The target is a putative PIN-family toxin component of a toxin-antitoxin system from Mucilaginibacter.

Target sequence: MTIVLDCNIWLSLAISRQTNFLYQLQKSGINVATCQDLFEELSNVLSRSKFKKYFSDVDIKNLLDIYNLITNTYHISKIERVVSDKKDNYLFALSKMAKADYFITGDKLLLQVNKYELTLMVTLSDFKKIVAANF

Starting antibody Fv, numbered sequentially along VH and along VL: VH: EVQLQQSGAELVKPGSSVKISCKTSGDTDTNLRMNWVKQSHGKSLEWIGNINPKTGDTRYNQKFKGKATLTVDKSSSTAYIQLNSLTSEDSAVYYCARPGTRSAGGAPSGFAYWGQGTTLTVSS VL: DIVMTQSPASLSASVGDTVTITCRASEFVSKLLTWYQQKQGGSPQLLVYAIKFLADAVPSRFSGSGSGTQFSLKINRLQPEDFGTYYCQHFASLPGAFGGGTKLEIK

Predicted complex (target, then binder):
């Protein structure tokens, strides 16, 4: 099984102290796809002052260590326009390149896409149920 | 292509036990659980439980605890259901079933692969 | 446990008809609802997943809809190969429960 986690899902798991779920994905043999654009977005958000009250420098290092441990990086050469918000279209290109089964997001507009190619858009809550039922 | 092949029909007496097999062939997904489903009287479907084919970890519908025991033989890619203390109420068709993924040539959710079913008749 | 109530239990229809089968959950099941088709003498086969997406090779005359606790499977322009029994299933919790089935018979 191959998945894509939206940048905000990585942040949500870190803020809520649920990084054990990320280790569970690796242990279950789930391929967590990423790309350079996603790494840059995550790194930029973690450096912003409004998130410093949630994250110490140690917390950031721990999250990035987990990210590097569990993800597989894909090279994205072409980004098609799927949604009007330009910054989100690379995630669809990643999903297509990696042949992702699921794209996990909390973004209502991305969830309204519902399915892109063979990739199903789901919330973190629904994805946790899928993992619990099938792994 | 993934295929699930079950053992043949069983005719048994009340109070006995039976073991039904389900062999996976083709490209197998590594950690997806094998599910077992009971179909009584050619109509209602009931989920019995599932088993992780790599670890042997089991989950059961509470209704079937004590009745059913799920096992795997990792070396032969074969899952088993054993049914104990058989009564006429255990007479049914039993299926193994598994979810699919894009890498396994199936849909990303639901049971994309089903065995052909094994008819169990418990008769005195 | 979440109970799935499926209706009608049986349905007689003619080739070319449009029919609708419903499934009601006792609790909220989100997107995690699946439909199966079982032809006589065969195993159940995946028909619709995640409420409305057709499994591979399923004709577009099938459509799924619904949300929360109420779901429907619609079959337009019934064909001879569509007769059989239809089941819903949720995956919102364990055990993932099946509906009681709807037997679709030729009139």
């Amino acid at each position: 099984m191959t998945i894509v986690l939206d940048c905000n899902i990585w942040l949500s798991l870190a803020i809520s102290r649920q990084t054990n779920f990320l280790y569970q994905l690796q242990k279950s043999g789930i391929n967590v796809a990423t790309c350079q654009d996603l790494f840059e977005e995550l790194s930029n958000v973690l450096s912003r002052s409004k998130f410093k009250k949630y994250f110490s420098d140690v917390d950031i290092k721990n999250l990035l260590d987990i990210y590097n441990l569990i993800t597989n990086t894909y090279h994205i050469s072409k980004i098609e326009r799927v949604v009007s918000d330009k910054k989100d279209n690379y995630l669809f290109a990643l999903s297509k390149m990696a042949k992702a089964d699921y794209f996990i997001t909390g973004d209502k507009l991305l969830l309204q896409v519902n399915k892109y190619e063979l990739t199903l858009m789901v919330t973190l809550s629904d994805f946790k149920k899928i993992v619990a039922a099938n792994f | 292509e993934v295929q699930l092949q079950q053992s043949g029909a069983e005719l048994v007496k009340p109070g006995s036990s039976v073991k039904i097999s389900c062999k996976t062939s083709g490209d197998t997904d590594t950690n997806l659980r094998m599910n077992w489903v009971k179909q009584s009287h050619g109509k209602s479907l009931e989920w019995i439980g599932n088993i992780n084919p790599k670890t042997g970890d089991t989950r059961y519908n509470q209704k079937f605890k004590g009745k059913a025991t799920l096992t795997v033989d990792k070396s032969s890619s074969t899952a088993y259901i054993q049914l104990n203390s058989l009564t006429s109420e255990d007479s049914a068709v039993y299926y193994c079933a598994r979810p699919g993924t894009r890498s396994a040539g199936g849909a990303p959710s639901g049971f994309a692969y089903w065995g052909q079913g094994t008819t169990l008749t418990v008769s005195s | 446990d979440i109970v799935m109530t499926q209706s009608p239990a049986s349905l007689s229809a003619s080739v070319g008809d449009t029919v609708t089968i419903t499934c009601r959950a006792s609790e909220f099941v989100s997107k995690l609802l699946t439909w199966y088709q079982q032809k006589q003498g065969g195993s159940p086969q995946l028909l619709v997943y995640a409420i409305k997406f057709l499994a591979d090779a399923v004709p577009s005359r099938f459509s799924g809809s619904g949300s929360g606790t109420q779901f429907s499977l619609k079959i337009n322009r019934l064909q001879p190969e569509d007769f059989g029994t239809y089941y819903c299933q949720h995956f919102a919790s364990l055990p993932g429960a099946f509906g009681g089935g709807t037997k679709l018979e030729i009139k």

All structures and binding effects are computed predictions, and none has been measured.

The first mutant combines VH Asn31 to Pro, VH Leu32 to Asp, VH Arg33 to Asp and VL Phe53 to Ile, and is predicted to bind much worse. In the parent sequence, the VH residues, all in CDR-H1, hold target Ser28, Asn134 and Phe135 through packing and backbone hydrogen bonds. The mutant cannot be placed reliably, perhaps because aspartates suit this partly aromatic patch poorly.

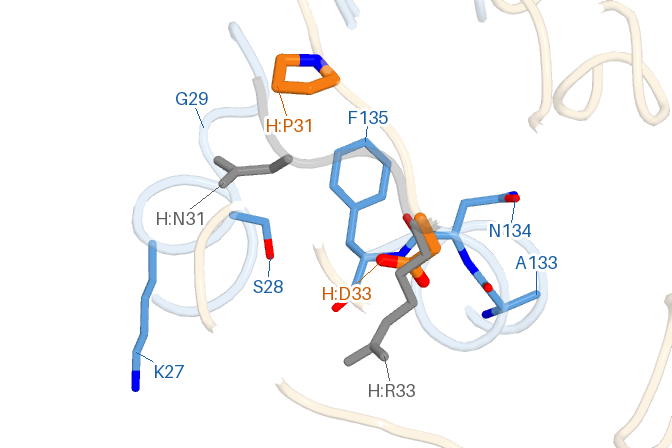
VH Arg33 to Asp and VH Asn31 to Pro, overlaid on the parent pose near Ser28, Asn134 and Phe135, with old side chains gray, new ones orange and target residues blue. Dashes in these pictures mark polar contacts in a single prediction; the text follows the consensus of the predictions, so the two can differ.

With VH Arg59 to Trp, VH Thr101 to Tyr, VH Pro108 to Trp and VL Ser30 to Lys, predicted binding is much worse. The original residues contact target Ala132, Met1, Tyr102 and Asp126, respectively. No dependable pose emerges, so crowding by the large rings is only a possible explanation.

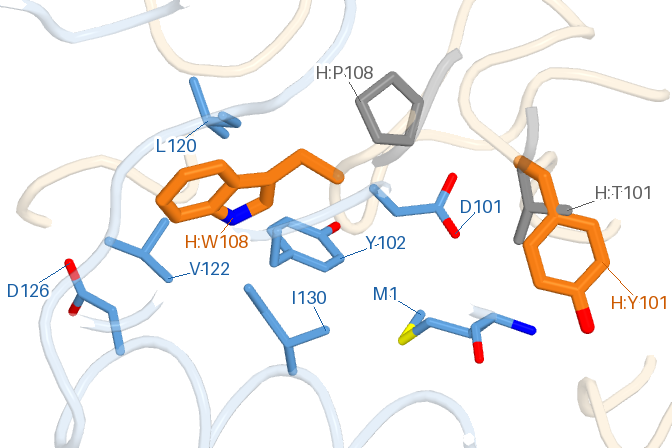
VH Pro108 to Trp and VH Thr101 to Tyr, overlaid on the parent pose near Met1 and Tyr102.

VH Asp29 to Phe, VH Asn52 to Arg, VL Leu33 to Phe and VL Ala92 to Val leave predicted binding about the same. These positions make at most marginal contact before or after substitution. VH Asn50 loses its hydrogen bond to the target Ala133 backbone without evident net cost, and the parent sequence is retained.

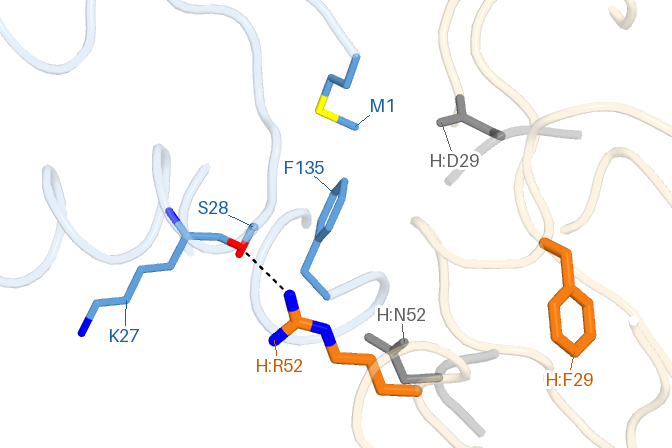
VH Asn52 to Arg and VH Asp29 to Phe, with Met1, Ser28 and Phe135.

A mutant carrying VH Leu32 to Ile, VL Lys31 to Asn, VL Lys52 to Arg and VL Phe53 to Asn is predicted to bind worse. VL Lys31 in CDR-L1 hydrogen-bonds to target Asn114 and the Met121 backbone, and the shorter asparagine makes neither bond. Packing also shrinks at VH position 32 and VL position 53.

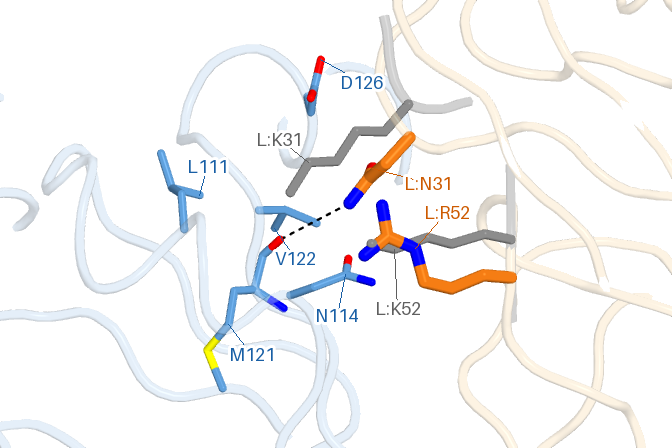
VL Lys31 to Asn and VL Lys52 to Arg, with Asn114 and Met121.

The combination of VH Leu32 to Ile, VH Ser109 to Gly and VL Gly96 to Leu is predicted to bind better and becomes the parent sequence. VH Gly109 in CDR-H3 takes over from VH Pro108 the backbone hydrogen bond to target Tyr102, possibly helped by glycine's flexibility. VH Ile32 packs against target Phe135 but no longer Asn134, and VL Leu96 grazes target Ala133. Their contributions cannot be separated.

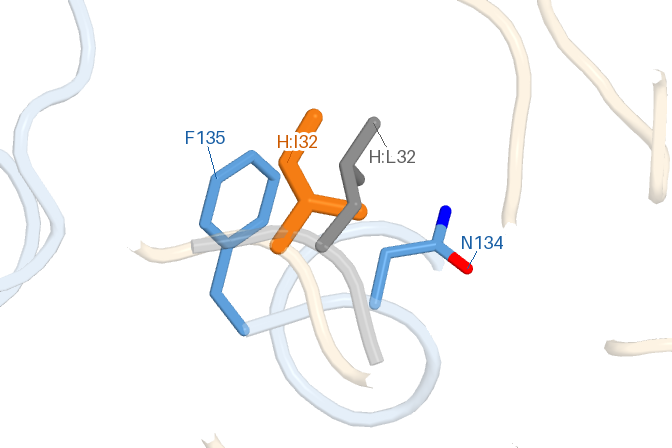
VH Leu32 to Ile, with Asn134 and Phe135.

For VH Asn31 to Val, VL Ser30 to Arg and VL Leu96 to Tyr, the prediction is much worse binding. VL Arg30 forms a salt bridge with target Asp126 but lies near the like charge of Lys129. VH Val31 gives up packing on target Ser28, and hydrogen bonds to target Tyr102, Thr119 and Ala133 disappear. These losses may outweigh the new contacts.

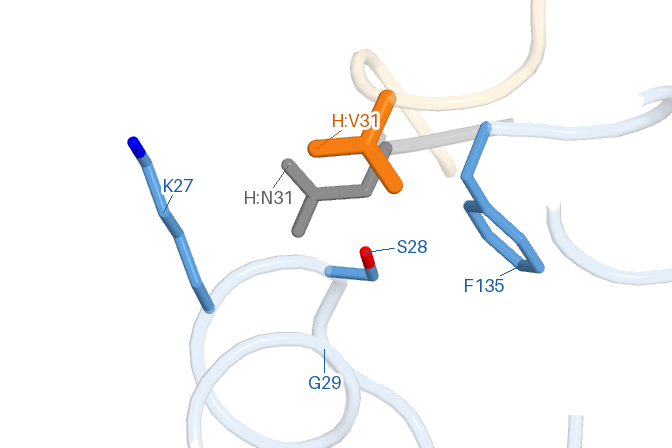
VH Asn31 to Val, with Ser28 and Phe135.

VH Asn31 to Ser, VL Ser30 to Asp, VL Lys31 to Ile and VL Ala92 to Val together are predicted to bind much worse. At VL position 30, a hydrogen bond to target Asp126 gives way to likely repulsion between carboxylates. Nonpolar VL Ile31 cannot reproduce the lysine's hydrogen bonds, and VH Arg102 loses its bonds to target Ala100 and Thr119.

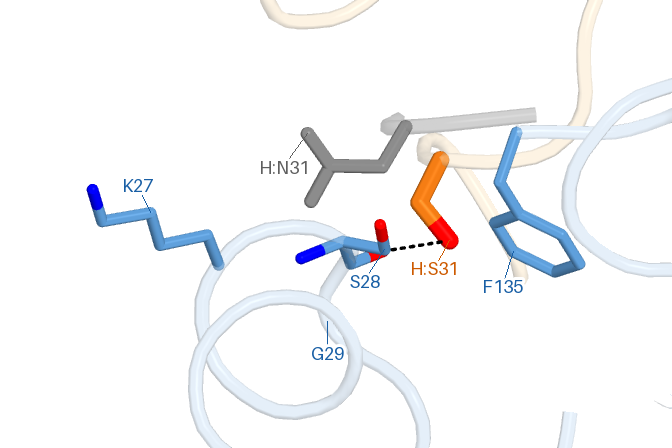
VH Asn31 to Ser, with Ser28 and Phe135.

Predicted binding is worse with VH Asn31 to Ser, VH Ile32 to Leu, VH Gly109 to Thr and VL Leu96 to Thr. VH Thr109 packs on target Tyr102, while the backbone hydrogen bond returns to VH Pro108. VH Arg102 again loses its bonds to target Ala100 and Thr119, suggesting a less favorable seating of CDR-H3.

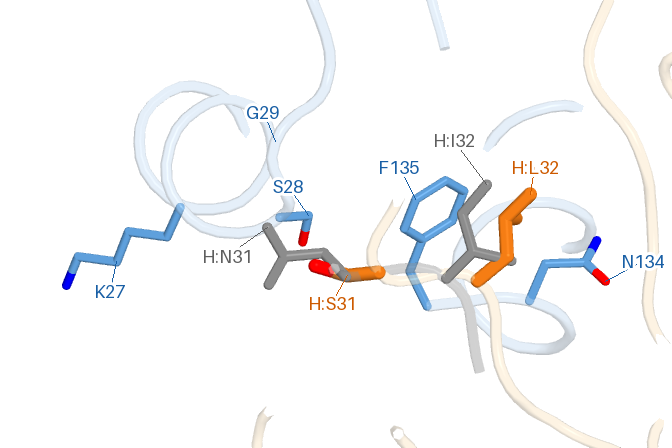
VH Asn31 to Ser and VH Ile32 to Leu, with Ser28 and Phe135.

A mutant with VH Arg33 to Ile, VH Asn52 to Ile, VL Phe53 to Leu and VL Phe91 to Arg is predicted to bind much worse. It has no reliable pose. Plausible causes are the removal of VH Arg33, which lies against target Asn134 and Phe135, and the introduction of charge where VL Phe91 packs on nonpolar target Ile130.

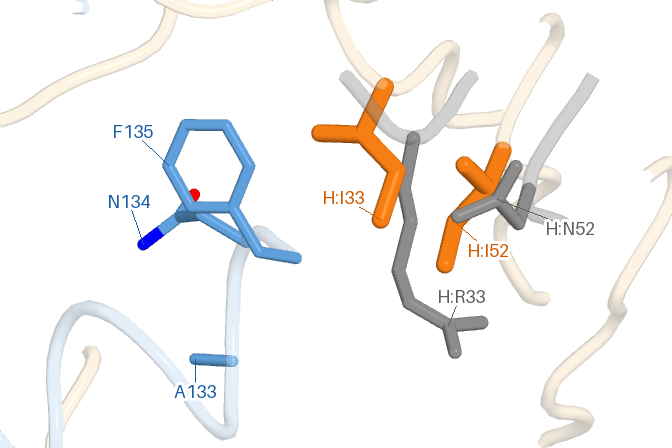
VH Arg33 to Ile and VH Asn52 to Ile, with Asn134 and Phe135.

VH Arg102 to Lys, VL Lys31 to Thr, VL Tyr49 to Thr and VL Phe91 to Tyr give much worse predicted binding. VH Arg102 hydrogen-bonds to target Ala100, Asp101 and Thr119 and packs against Lys99 and Leu118, whereas lysine only brushes Asp101. Charge alone seems insufficient without the branched guanidinium group. VL Thr49 also loses the tyrosine's contacts with target Lys115 and Leu120, and VL Thr31 bonds to target Asp126 instead of Asn114 and Met121.

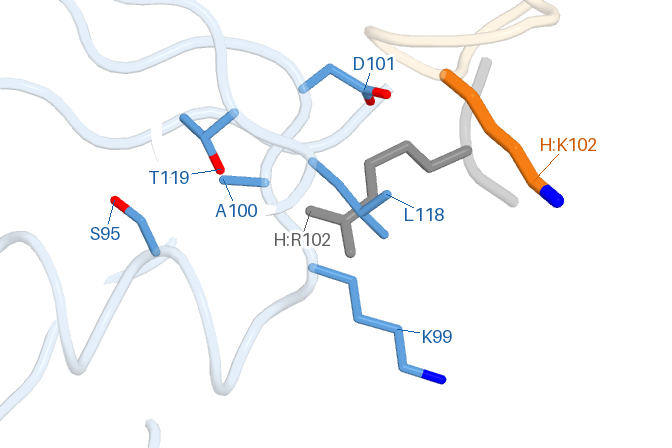
VH Arg102 to Lys, with Ala100, Asp101 and Thr119.

With VH Ala104 to Asp, VL Ile51 to Ala, VL Lys52 to Arg and VL Phe53 to Asn, the Fv is predicted to bind better, giving a new parent sequence. The first two positions make no stable target contact. In CDR-L2, VL Arg52 packs on target Asn114, and VL Asn53 trades aromatic packing for a hydrogen bond to it, while VL Lys31 and VL Tyr49 lose their bonds to target Asn114 and Lys115. The same CDR-L2 pair fared worse alongside VL Lys31 to Asn, which casts suspicion on that substitution, although the backgrounds differ.

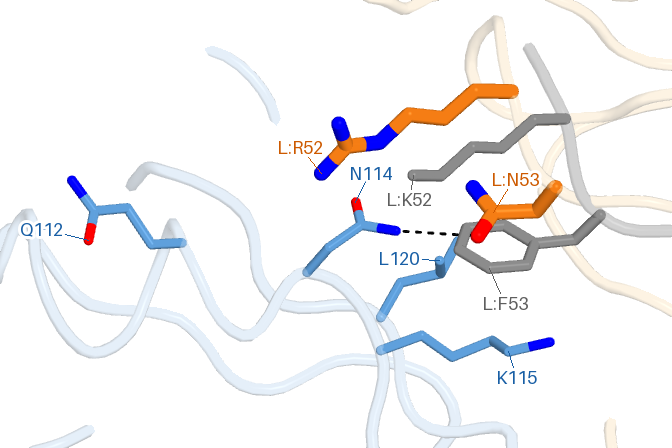
VL Phe53 to Asn and VL Lys52 to Arg, with Asn114 and Lys115.

The mutant bearing VH Ile32 to Phe, VH Asn50 to Lys and VL Phe28 to Ile is predicted to bind much worse. VH Phe32 gains packing and VH Lys50 preserves the bond to target Ala133. However, VH Arg33 stops packing on target Asn134 and VH Arg59 loses its bond to target Ala132, so the larger residues may displace their neighbors.

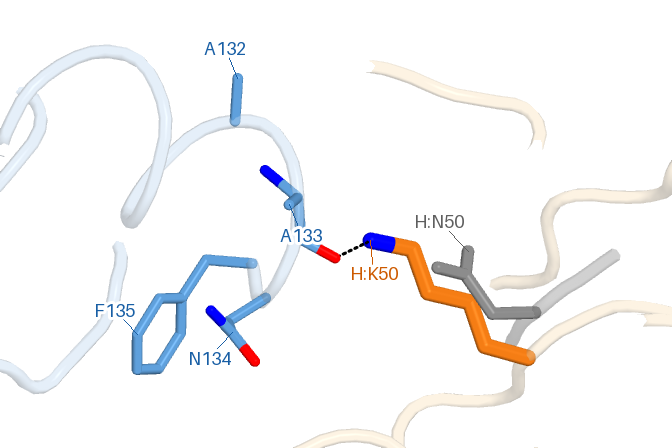
VH Asn50 to Lys, with Ala132 and Ala133.

Worse binding is predicted for VH Arg59 to Ala, VH Pro99 to Leu and VL Tyr49 to Phe. VH Leu99 still packs on target Asn134, and VL Phe49 gains packing on target Lys115 and Leu120. The clear loss is the hydrogen bond from VH Arg59 in CDR-H2 to the target Ala132 backbone, which an alanine side chain cannot supply.

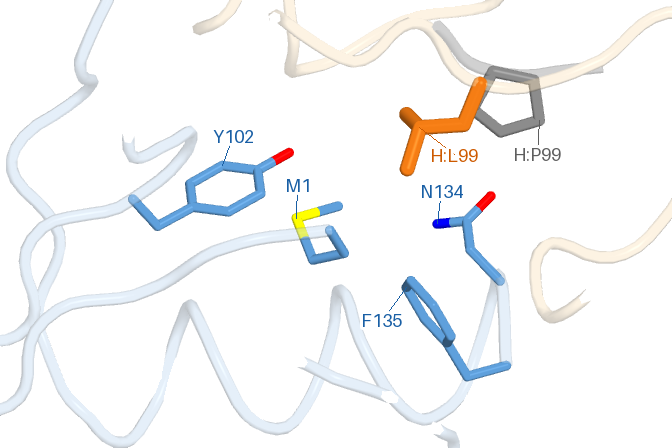
VH Pro99 to Leu, with Asn134 and Phe135.

VH Asn50 to Phe, VH Thr101 to Lys, VL Arg52 to Val and VL Ala92 to Asp are jointly predicted to bind much worse. VH Phe50 replaces a hydrogen bond to target Ala133 with packing, and VH Arg59 again loses its bond. Packing on target Met1 and Asn114 also recedes. A new salt bridge between VL Asp92 and target Lys129 apparently fails to compensate.

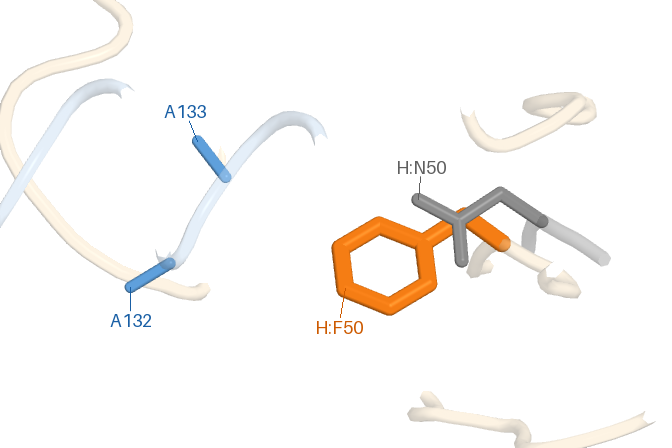
VH Asn50 to Phe, with Ala132 and Ala133.

For VL Ser30 to Arg, VL Asn53 to Tyr, VL Ala92 to Tyr and VL Leu94 to Tyr, predicted binding is much worse. The first two replace small residues that hydrogen-bond to target Asp126 and Asn114. All four add bulk, but without a trustworthy pose the cause remains uncertain.

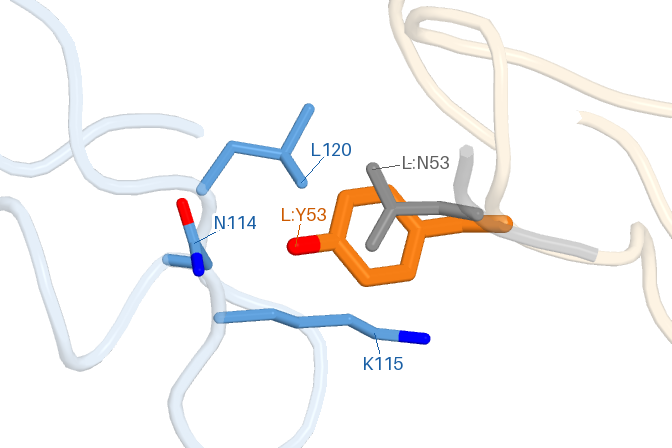
VL Asn53 to Tyr, with Asn114 and Lys115.

A mutant combining VH Asn31 to Gln, VH Phe111 to Trp, VH Ala112 to Ser and VL Phe91 to Tyr is predicted to bind better and is carried forward. The longer amide of VH Gln31 keeps the hydrogen bond to the target Ser28 backbone and adds one to that of Lys27. VL Tyr91 in CDR-L3 turns a glancing contact with target Ile130 into packing. The other two positions lack stable target contacts, so any effect is probably indirect.

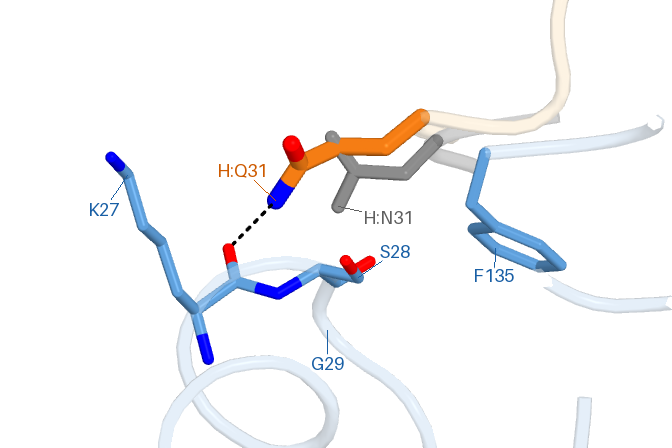
VH Asn31 to Gln, with Lys27 and Ser28.

This mutant is the best design overall, and is predicted to bind much better than the starting Fv, with a confidently modelled interface.

Final sequence: VH: EVQLQQSGAELVKPGSSVKISCKTSGDTDTQIRMNWVKQSHGKSLEWIGNINPKTGDTRYNQKFKGKATLTVDKSSSTAYIQLNSLTSEDSAVYYCARPGTRSDGGAPGGWSYWGQGTTLTVSS VL: DIVMTQSPASLSASVGDTVTITCRASEFVSKLLTWYQQKQGGSPQLLVYAARNLADAVPSRFSGSGSGTQFSLKINRLQPEDFGTYYCQHYASLPLAFGGGTKLEIK

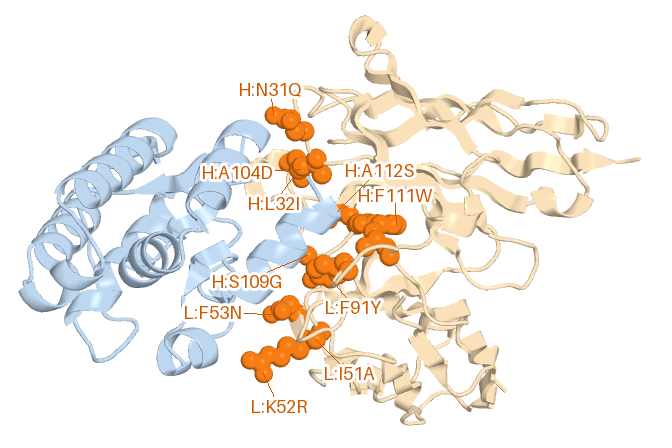
The final complex, with the target pale blue, the Fv pale orange and side chains that differ from the start as orange spheres.

The predictions favor hydrogen bonding to the target's exposed backbone, supported by moderate packing, although no substitution was tested alone. Target residues 132 to 135 suit arginines at VH 33 and 59, asparagine at VH 50 and an aliphatic residue at VH 32, while Lys27 and Ser28 suit glutamine at VH 31. Target residues 99 to 102 and Thr119 favor arginine at VH 102, with glycine at VH 109.

On the other side, the preferred pattern is a small, neutral VL Ser30 at target Asp126, a long VL Lys31 reaching Met121, and VL Arg52 and VL Asn53 around Asn114. Aromatic rings at VL 49 and 91 cover target Leu120 and Ile130. The predictions disfavor mutants with charge at VL 30, shortened side chains at VL 31 or VH 59, replacements for VH Arg33 or VH Arg102, or added bulk at VH 32 and 50, even when new packing or a salt bridge appears.